# An antibody Fv at an arginine-bearing site of a VapC45 protein

An arginine stood on a loop of the target, just ahead of a helix, with its positively charged side chain held between the two chains of an antibody Fv. The target was a VapC45 PIN-like domain-containing protein from Hyphomicrobiales, possibly a single domain of it. All structures and binding outcomes described here were computed, and none was measured in an experiment.

Target sequence: MKLLFDNNVSPKVARAIGQLLDEGDVSVPLREKFSQSTRDVEWITALGSEGGWAVISGDLRITKNKGERLAWLSTDLVGFFMEPALARLSPREQTARLLLKLPDIETQISLISGPALFSLPIGNNSRLKQI

Starting Fv: VH: QVQLQQSGAELVKPGASVKLSCKASGYNFTPSITYWVKQRPGQGLEWIGEIIQHVDYSNFNEKFKSKATLTVDKSSSTAYMQLSSLTSEDSAVYYCTRGSYFDYWGQGTLVTVSA VL: DIQMTQSPASLSVSVGETVTITCRASENIGNGLAWYQQKQGKSPQLLVYAASKLADGVPSRFSGSGSGTQYSLKINSLQSEDFGSYYCQHHDNDSSTFGGGTKLEIK

Binder residues carry H: for the heavy chain or L: for the light chain, and target residues have no prefix. Numbering runs sequentially along each chain and follows no antibody scheme.

In the starting model the arginine, Arg39, formed a salt bridge with H:Glu50 and hydrogen bonds with H:Tyr35, L:His91 and the backbone of L:Asn93. CDR-H1 and CDR-H2 lay against helical residues from Val41 to Thr45 and from Lys66 to Ser74. Each mutant was compared with its parent, the best design up to that point.

## L:Asp94 to Tyr

With L:Asp94 changed to Tyr, the binder was predicted to bind much more avidly. The aspartate in CDR-L3 had only grazed Arg39 and Asn65. The tyrosine hydrogen-bonded to Asp59 and lay against Arg61, a pairing that probably suited its polar hydroxyl and broad ring. Nearby, L:Asn93 added hydrogen bonds to Arg39 and the Asp40 backbone but left Glu68, and L:His91 lost its packing against Arg39. This mutant became the parent.

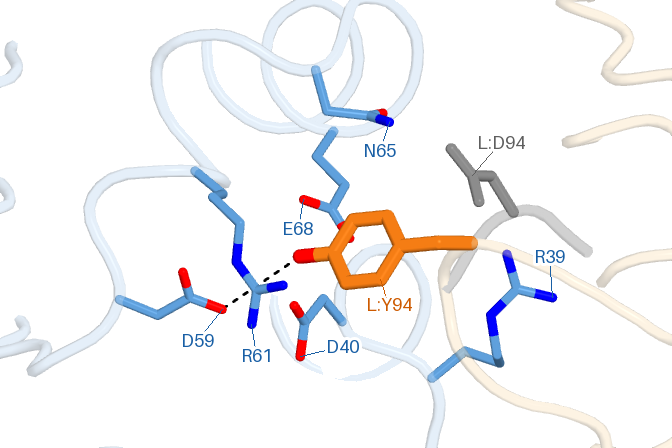
L:Asp94 to Tyr near Arg39, Asp59, Arg61 and Asn65, with the old side chain in gray, the new one in orange and target residues in blue. Only one of the repeated predictions is pictured each time, with dashes for its possible hydrogen bonds; the text goes by what most predictions agree on, which may be fewer bonds.

## L:Asp92 to Asn

The computed outcome of L:Asp92 to Asn was a large loss of binding. The aspartate had made only marginal contact with Arg39, yet the mutant could not be placed reliably on the target. Asparagine keeps the shape of aspartate and removes its charge, but so faint a contact did not explain the size of the loss. The aspartate was kept.

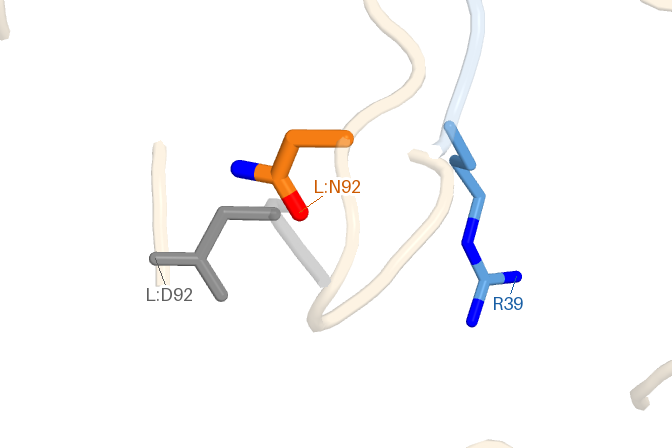
L:Asp92 to Asn beside Arg39.

## H:Ile33 to Asp and L:Asn93 to Tyr

Following H:Ile33 to Asp and L:Asn93 to Tyr, predicted binding was much weaker, and no dependable complex emerged. The isoleucine in CDR-H1 had rested against Arg39, Val41 and Glu42, while the asparagine had hydrogen-bonded to Arg39 and Asp40. Aspartate would bring a negative charge close to Glu42, and tyrosine could hardly reproduce the bonds of a compact amide. Either might have been responsible, and both were dropped.

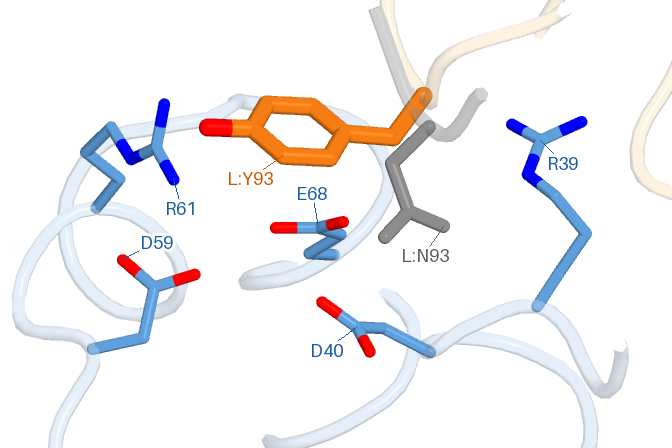
L:Asn93 to Tyr, laid onto the parent's pose, near Arg39, Asp40 and Glu68.

## H:Ile52 to Val

With H:Ile52 shortened to Val, the binder was expected to bind far less avidly. This CDR-H2 isoleucine had fitted against Val41 and Gly67, spanning two helical segments, and the mutant had no trustworthy binding mode. Glycine leaves room for a partner to approach a helix closely, and valine may have been too short to fill it. The parent stood.

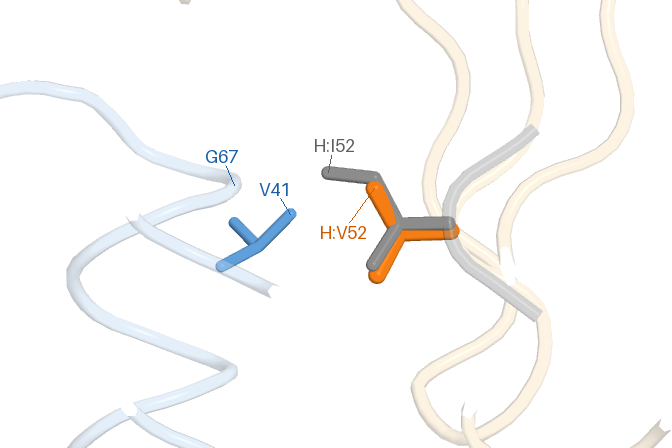
H:Ile52 to Val with Val41 and Gly67.

## L:Asn31 to Ile and L:Gly32 to Tyr

The predicted outcome of L:Asn31 to Ile together with L:Gly32 to Tyr was a gain in binding. In CDR-L1, the asparagine had merely brushed Gln36 and the glycine had made no lasting contact. The isoleucine now settled against Gln36, and the tyrosine touched it lightly. Added surface against this loop plausibly helped, although the two contributions could not be separated. Both mutations were carried forward.

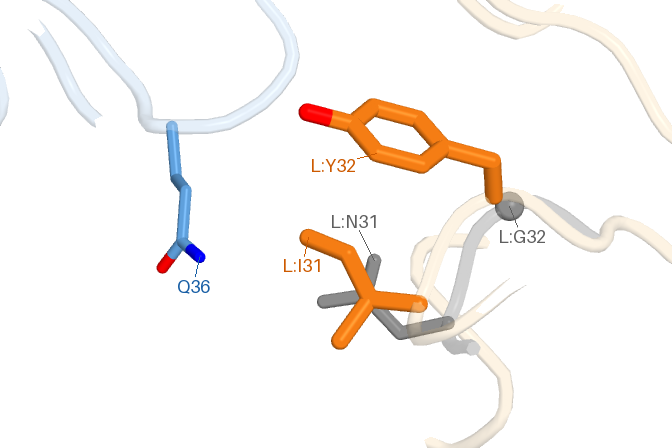
L:Asn31 to Ile and L:Gly32 to Tyr beside Gln36.

## L:Ile31 to Gln and L:His91 to Tyr

Following L:Ile31 to Gln and L:His91 to Tyr, the Fv was computed to bind much more weakly, and its position on the target became uncertain. The mutations replaced the nonpolar contact with Gln36 and the histidine that had hydrogen-bonded to Arg39. A larger ring may have crowded the arginine, but the glutamine could not be cleared of a part in the loss. Neither was retained.

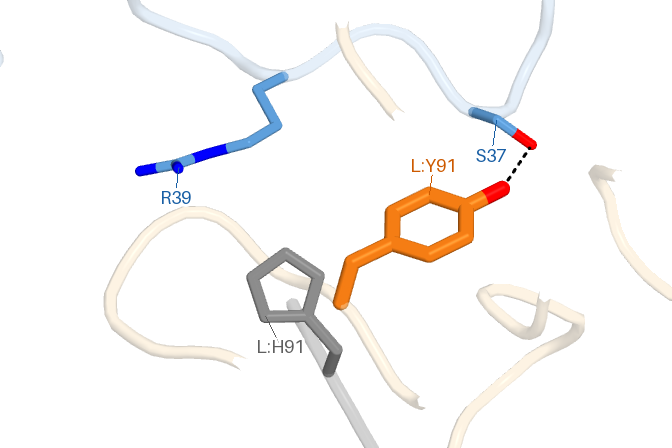
L:His91 to Tyr near Ser37 and Arg39.

## H:Glu50 to Gln

With H:Glu50 changed to Gln, the binder was predicted to bind far less avidly. The glutamate had formed the salt bridge with Arg39, and without it no reliable complex was found. Glutamine is nearly the same size and can still form hydrogen bonds, which suggested that the enclosed arginine needed a countercharge here. The glutamate stayed.

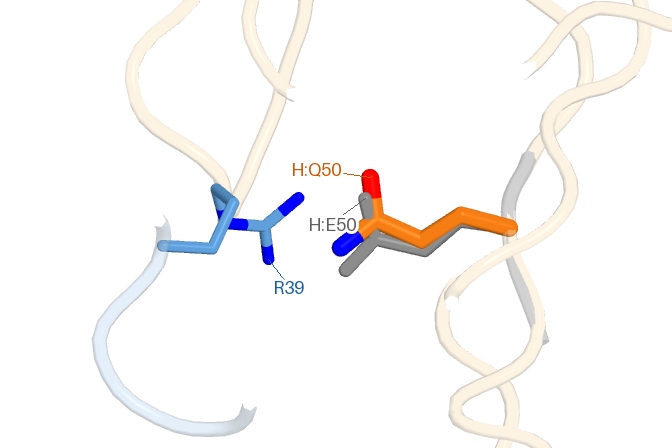
H:Glu50 to Gln, laid onto the parent's pose, beside Arg39.

## H:Pro31 to Thr and H:Tyr57 to Arg

The modelled outcome of H:Pro31 to Thr with H:Tyr57 to Arg was a large loss of binding, with no well-defined placement. The proline had only skimmed Glu42 and Thr45, whereas the tyrosine had covered Lys66, Gly67 and Leu70. Exchanging that ring for a positive charge near Lys66 seemed the likelier cause, though it was not tested alone. The parent was unchanged.

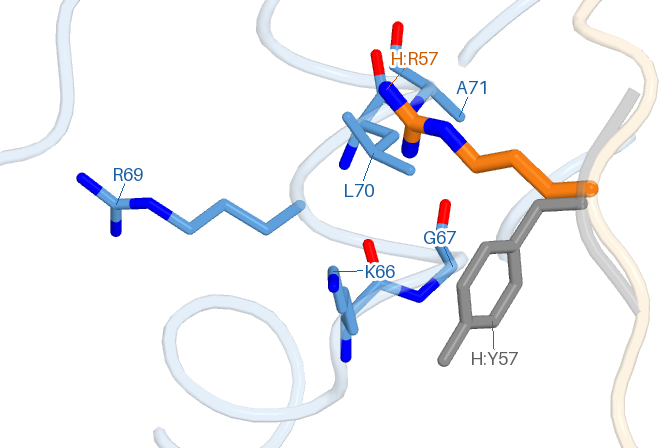
H:Tyr57 to Arg, laid onto the parent's pose, near Lys66, Gly67 and Leu70.

## H:Ile33 to Val

Following H:Ile33 to Val, predicted binding was about as strong as before. Valine reached the same Arg39, Val41 and Glu42 as isoleucine, but more loosely. Losing one carbon was apparently tolerable here, unlike at H:Ile52. The mutant offered no advantage and was not adopted.

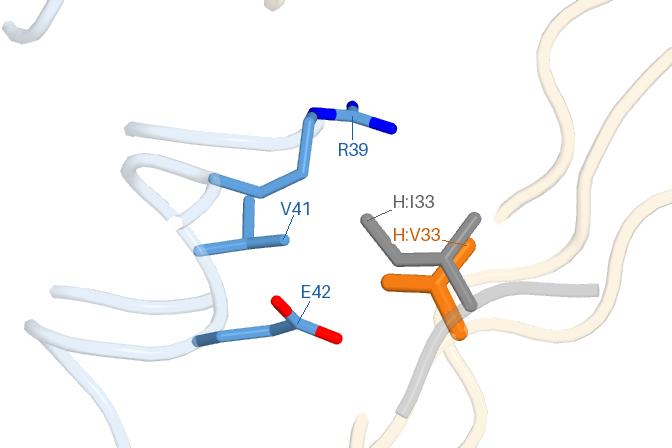
H:Ile33 to Val with Arg39, Val41 and Glu42.

## H:Pro31 to Leu and H:His54 to Arg

With H:Pro31 changed to Leu and H:His54 to Arg, the binder was expected to bind more avidly. Where proline had made glancing contacts, leucine lay against Thr45 and Ser49 and formed a backbone hydrogen bond to Thr45. Arginine kept the histidine's contact with Thr45 and extended to Ser74, hydrogen-bonding to its side chain and backbone.

Elsewhere, H:Ser32 gained a hydrogen bond to Glu42. H:Ser100 met Thr38 and traded its bond to the Ser37 backbone for one to the Arg39 backbone. Longer reach and the backbone NH that proline lacks may both have helped, and the pair entered the parent together.

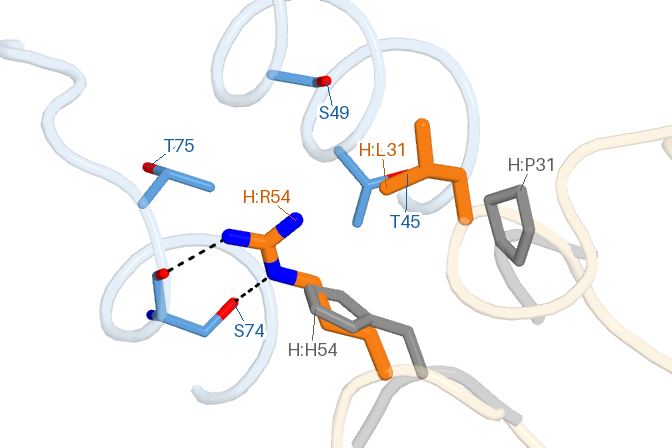
H:His54 to Arg and H:Pro31 to Leu near Thr45, Ser49 and Ser74.

## H:Tyr35 to Leu and L:Asp92 to Thr

The computed outcome of H:Tyr35 to Leu with L:Asp92 to Thr was a loss of binding. Leucine could not make the tyrosine's hydrogen bond to Arg39 and scarcely reached it. The threonine gained a backbone hydrogen bond to Arg39 and L:His91 regained its packing there, while H:Leu31 left Ser49.

The missing hydroxyl was a plausible cause, though not an isolated one. The complex survived with a neutral residue at light-chain position 92, so charge alone seemed unlikely to explain the earlier asparagine result. Both mutations were discarded.

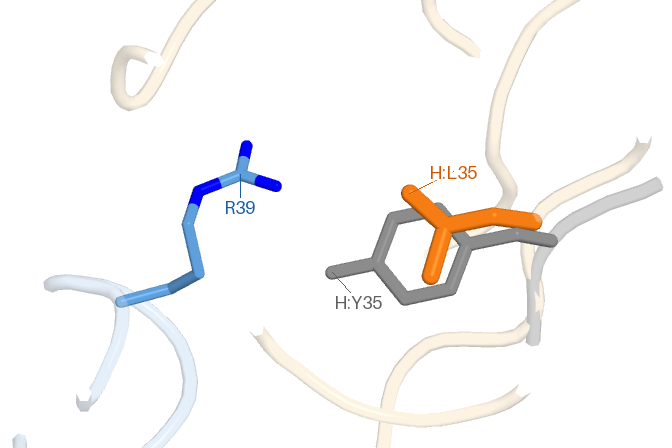
H:Tyr35 to Leu beside Arg39.

## H:Ile33 to Val

Following H:Ile33 to Val, now in the parent carrying H:Leu31 and H:Arg54, predicted binding was essentially unchanged. Valine lost touch with Arg39 and met Val41 and Glu42 only lightly, and H:Ser32 lost its hydrogen bond to Glu42. These contacts appeared to be expendable in this setting, and isoleucine remained in the parent.

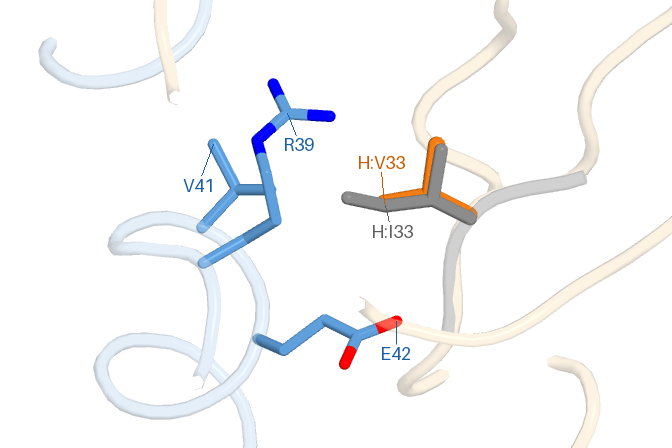
H:Ile33 to Val near Arg39, Val41 and Glu42.

## H:Ile33 to Val, H:Ser100 to Arg and L:Asn93 to Ala

With H:Ile33 changed to Val, H:Ser100 to Arg and L:Asn93 to Ala, the binder was predicted to bind far less avidly. The serine in CDR-H3 had hydrogen-bonded to Glu42 and the Arg39 backbone, but arginine only leaned against Ser37 and Arg39. Alanine gave up the asparagine's bonds to Arg39 and Asp40 for a backbone bond to Asn65. Valine again made loose contacts.

H:Arg54 gained a bond to Ser49, but H:Leu31 left Ser49, H:Ser32 lost Glu42 and L:Tyr94 lost its packing against Arg61. Since valine alone had been neutral, suspicion fell on the two lost polar side chains. The mutant was set aside.

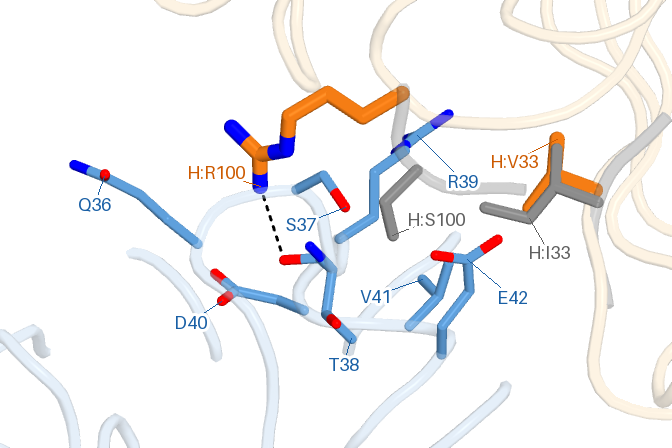
H:Ser100 to Arg and H:Ile33 to Val along the target segment from Gln36 to Glu42.

## H:Ile33 to Val, H:Gln53 to Pro and H:Tyr101 to Ser

The predicted outcome of H:Ile33 to Val, H:Gln53 to Pro and H:Tyr101 to Ser was a gain in binding. Valine now sat against Glu42 and hydrogen-bonded to it through the backbone. Neither residue at position 53 made steady contact with the target, and serine gave up the tyrosine's faint contacts with Ser35 and Ser37. L:Asn93 moved against Arg39, while H:Leu31 lost its backbone bond to Thr45.

The contacts did not clearly account for the gain. Valine alone had changed little, so the other mutations, or the combination, may have adjusted the loops. All three were carried forward.

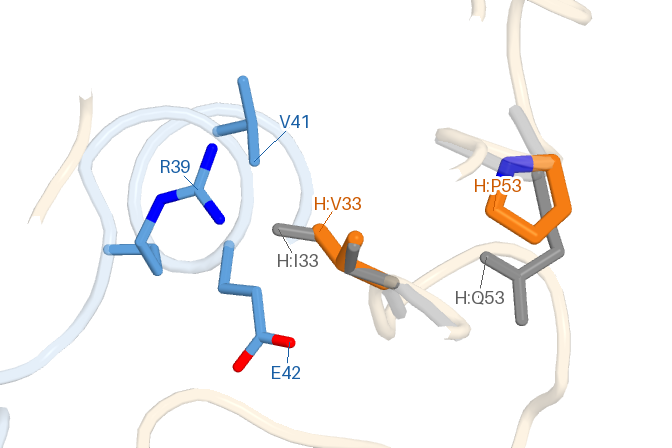
H:Ile33 to Val and H:Gln53 to Pro, shown with Arg39, Val41 and Glu42.

## H:Ser100 to Asn and L:Tyr32 to Ile

Following H:Ser100 to Asn and L:Tyr32 to Ile, modelled binding was much weaker. Asparagine engaged only Thr38, losing the serine's bonds to Arg39 and Glu42. The tyrosine had by now settled against Ser37, whereas isoleucine just brushed Gln36 and Ser37. L:Ile31 also left Ser37, and L:Asn93 lost its packing against Arg39.

Both larger replacements for H:Ser100 had broken the same hydrogen bonds, suggesting a tight fit, although neither was tested alone. The parent was kept.

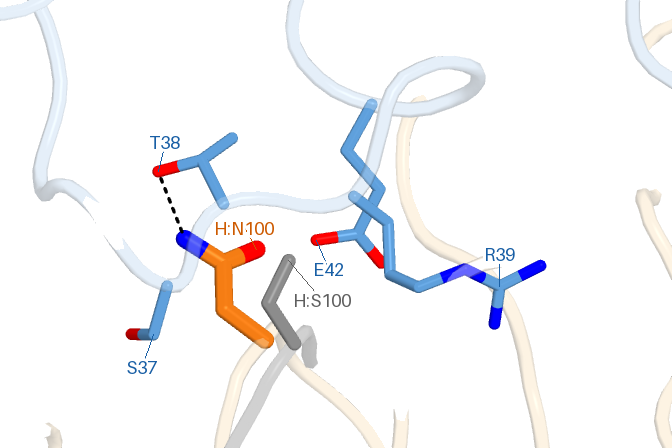
H:Ser100 to Asn near Ser37, Thr38, Arg39 and Glu42.

## What the target wanted from a binder

The best design was the mutant that introduced H:Val33, H:Pro53 and H:Ser101. It also carried H:Leu31, H:Arg54, L:Ile31, L:Tyr32 and L:Tyr94. Its interface was modelled with confidence, and its predicted binding was far stronger than that of the starting Fv.

Final Fv: VH: QVQLQQSGAELVKPGASVKLSCKASGYNFTLSVTYWVKQRPGQGLEWIGEIIPRVDYSNFNEKFKSKATLTVDKSSSTAYMQLSSLTSEDSAVYYCTRGSSFDYWGQGTLVTVSA VL: DIQMTQSPASLSVSVGETVTITCRASENIGIYLAWYQQKQGKSPQLLVYAASKLADGVPSRFSGSGSGTQYSLKINSLQSEDFGSYYCQHHDNYSSTFGGGTKLEIK

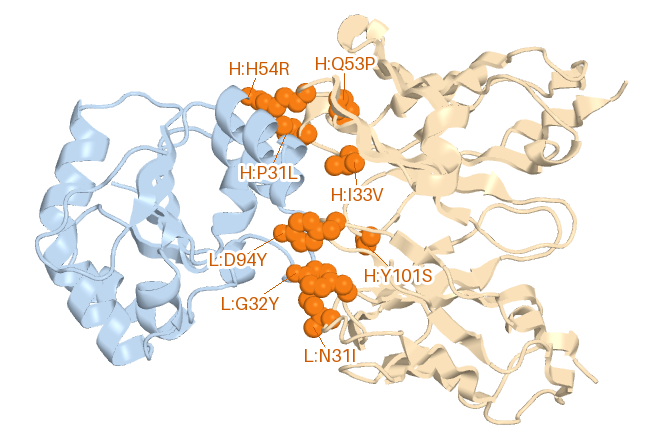
The final complex, with the target in pale blue, the binder in pale orange and the side chains that differ from the start as orange spheres.

The predictions favored a close, polar enclosure for Arg39, with a negative charge at H:Glu50 most directly supported. Combined mutations also pointed to a hydroxyl at H:Tyr35, a compact ring at L:His91, an amide at L:Asn93 bridging Arg39 and Asp40, and a small hydroxyl at H:Ser100 linking the Arg39 backbone to Glu42.

On the helices, they favored the full length of H:Ile52 against Val41 and Gly67, and probably the aromatic H:Tyr57 over Lys66 to Leu70. Heavy-chain position 33 accepted either isoleucine or valine. At the edges, larger side chains were preferred: L:Tyr94 by Arg61, the H:Leu31 and H:Arg54 pair at Thr45 and Ser74, and the L:Ile31 and L:Tyr32 pair at Gln36 and Ser37.

The models argued against neutralizing H:Glu50, shortening H:Ile52 or changing L:Asp92 to Asn. Less certainly, they also disfavored an acid at heavy-chain position 33, a positive charge in place of H:Tyr57, and bulkier or nonpolar substitutes for the hydrogen-bonding residues around Arg39.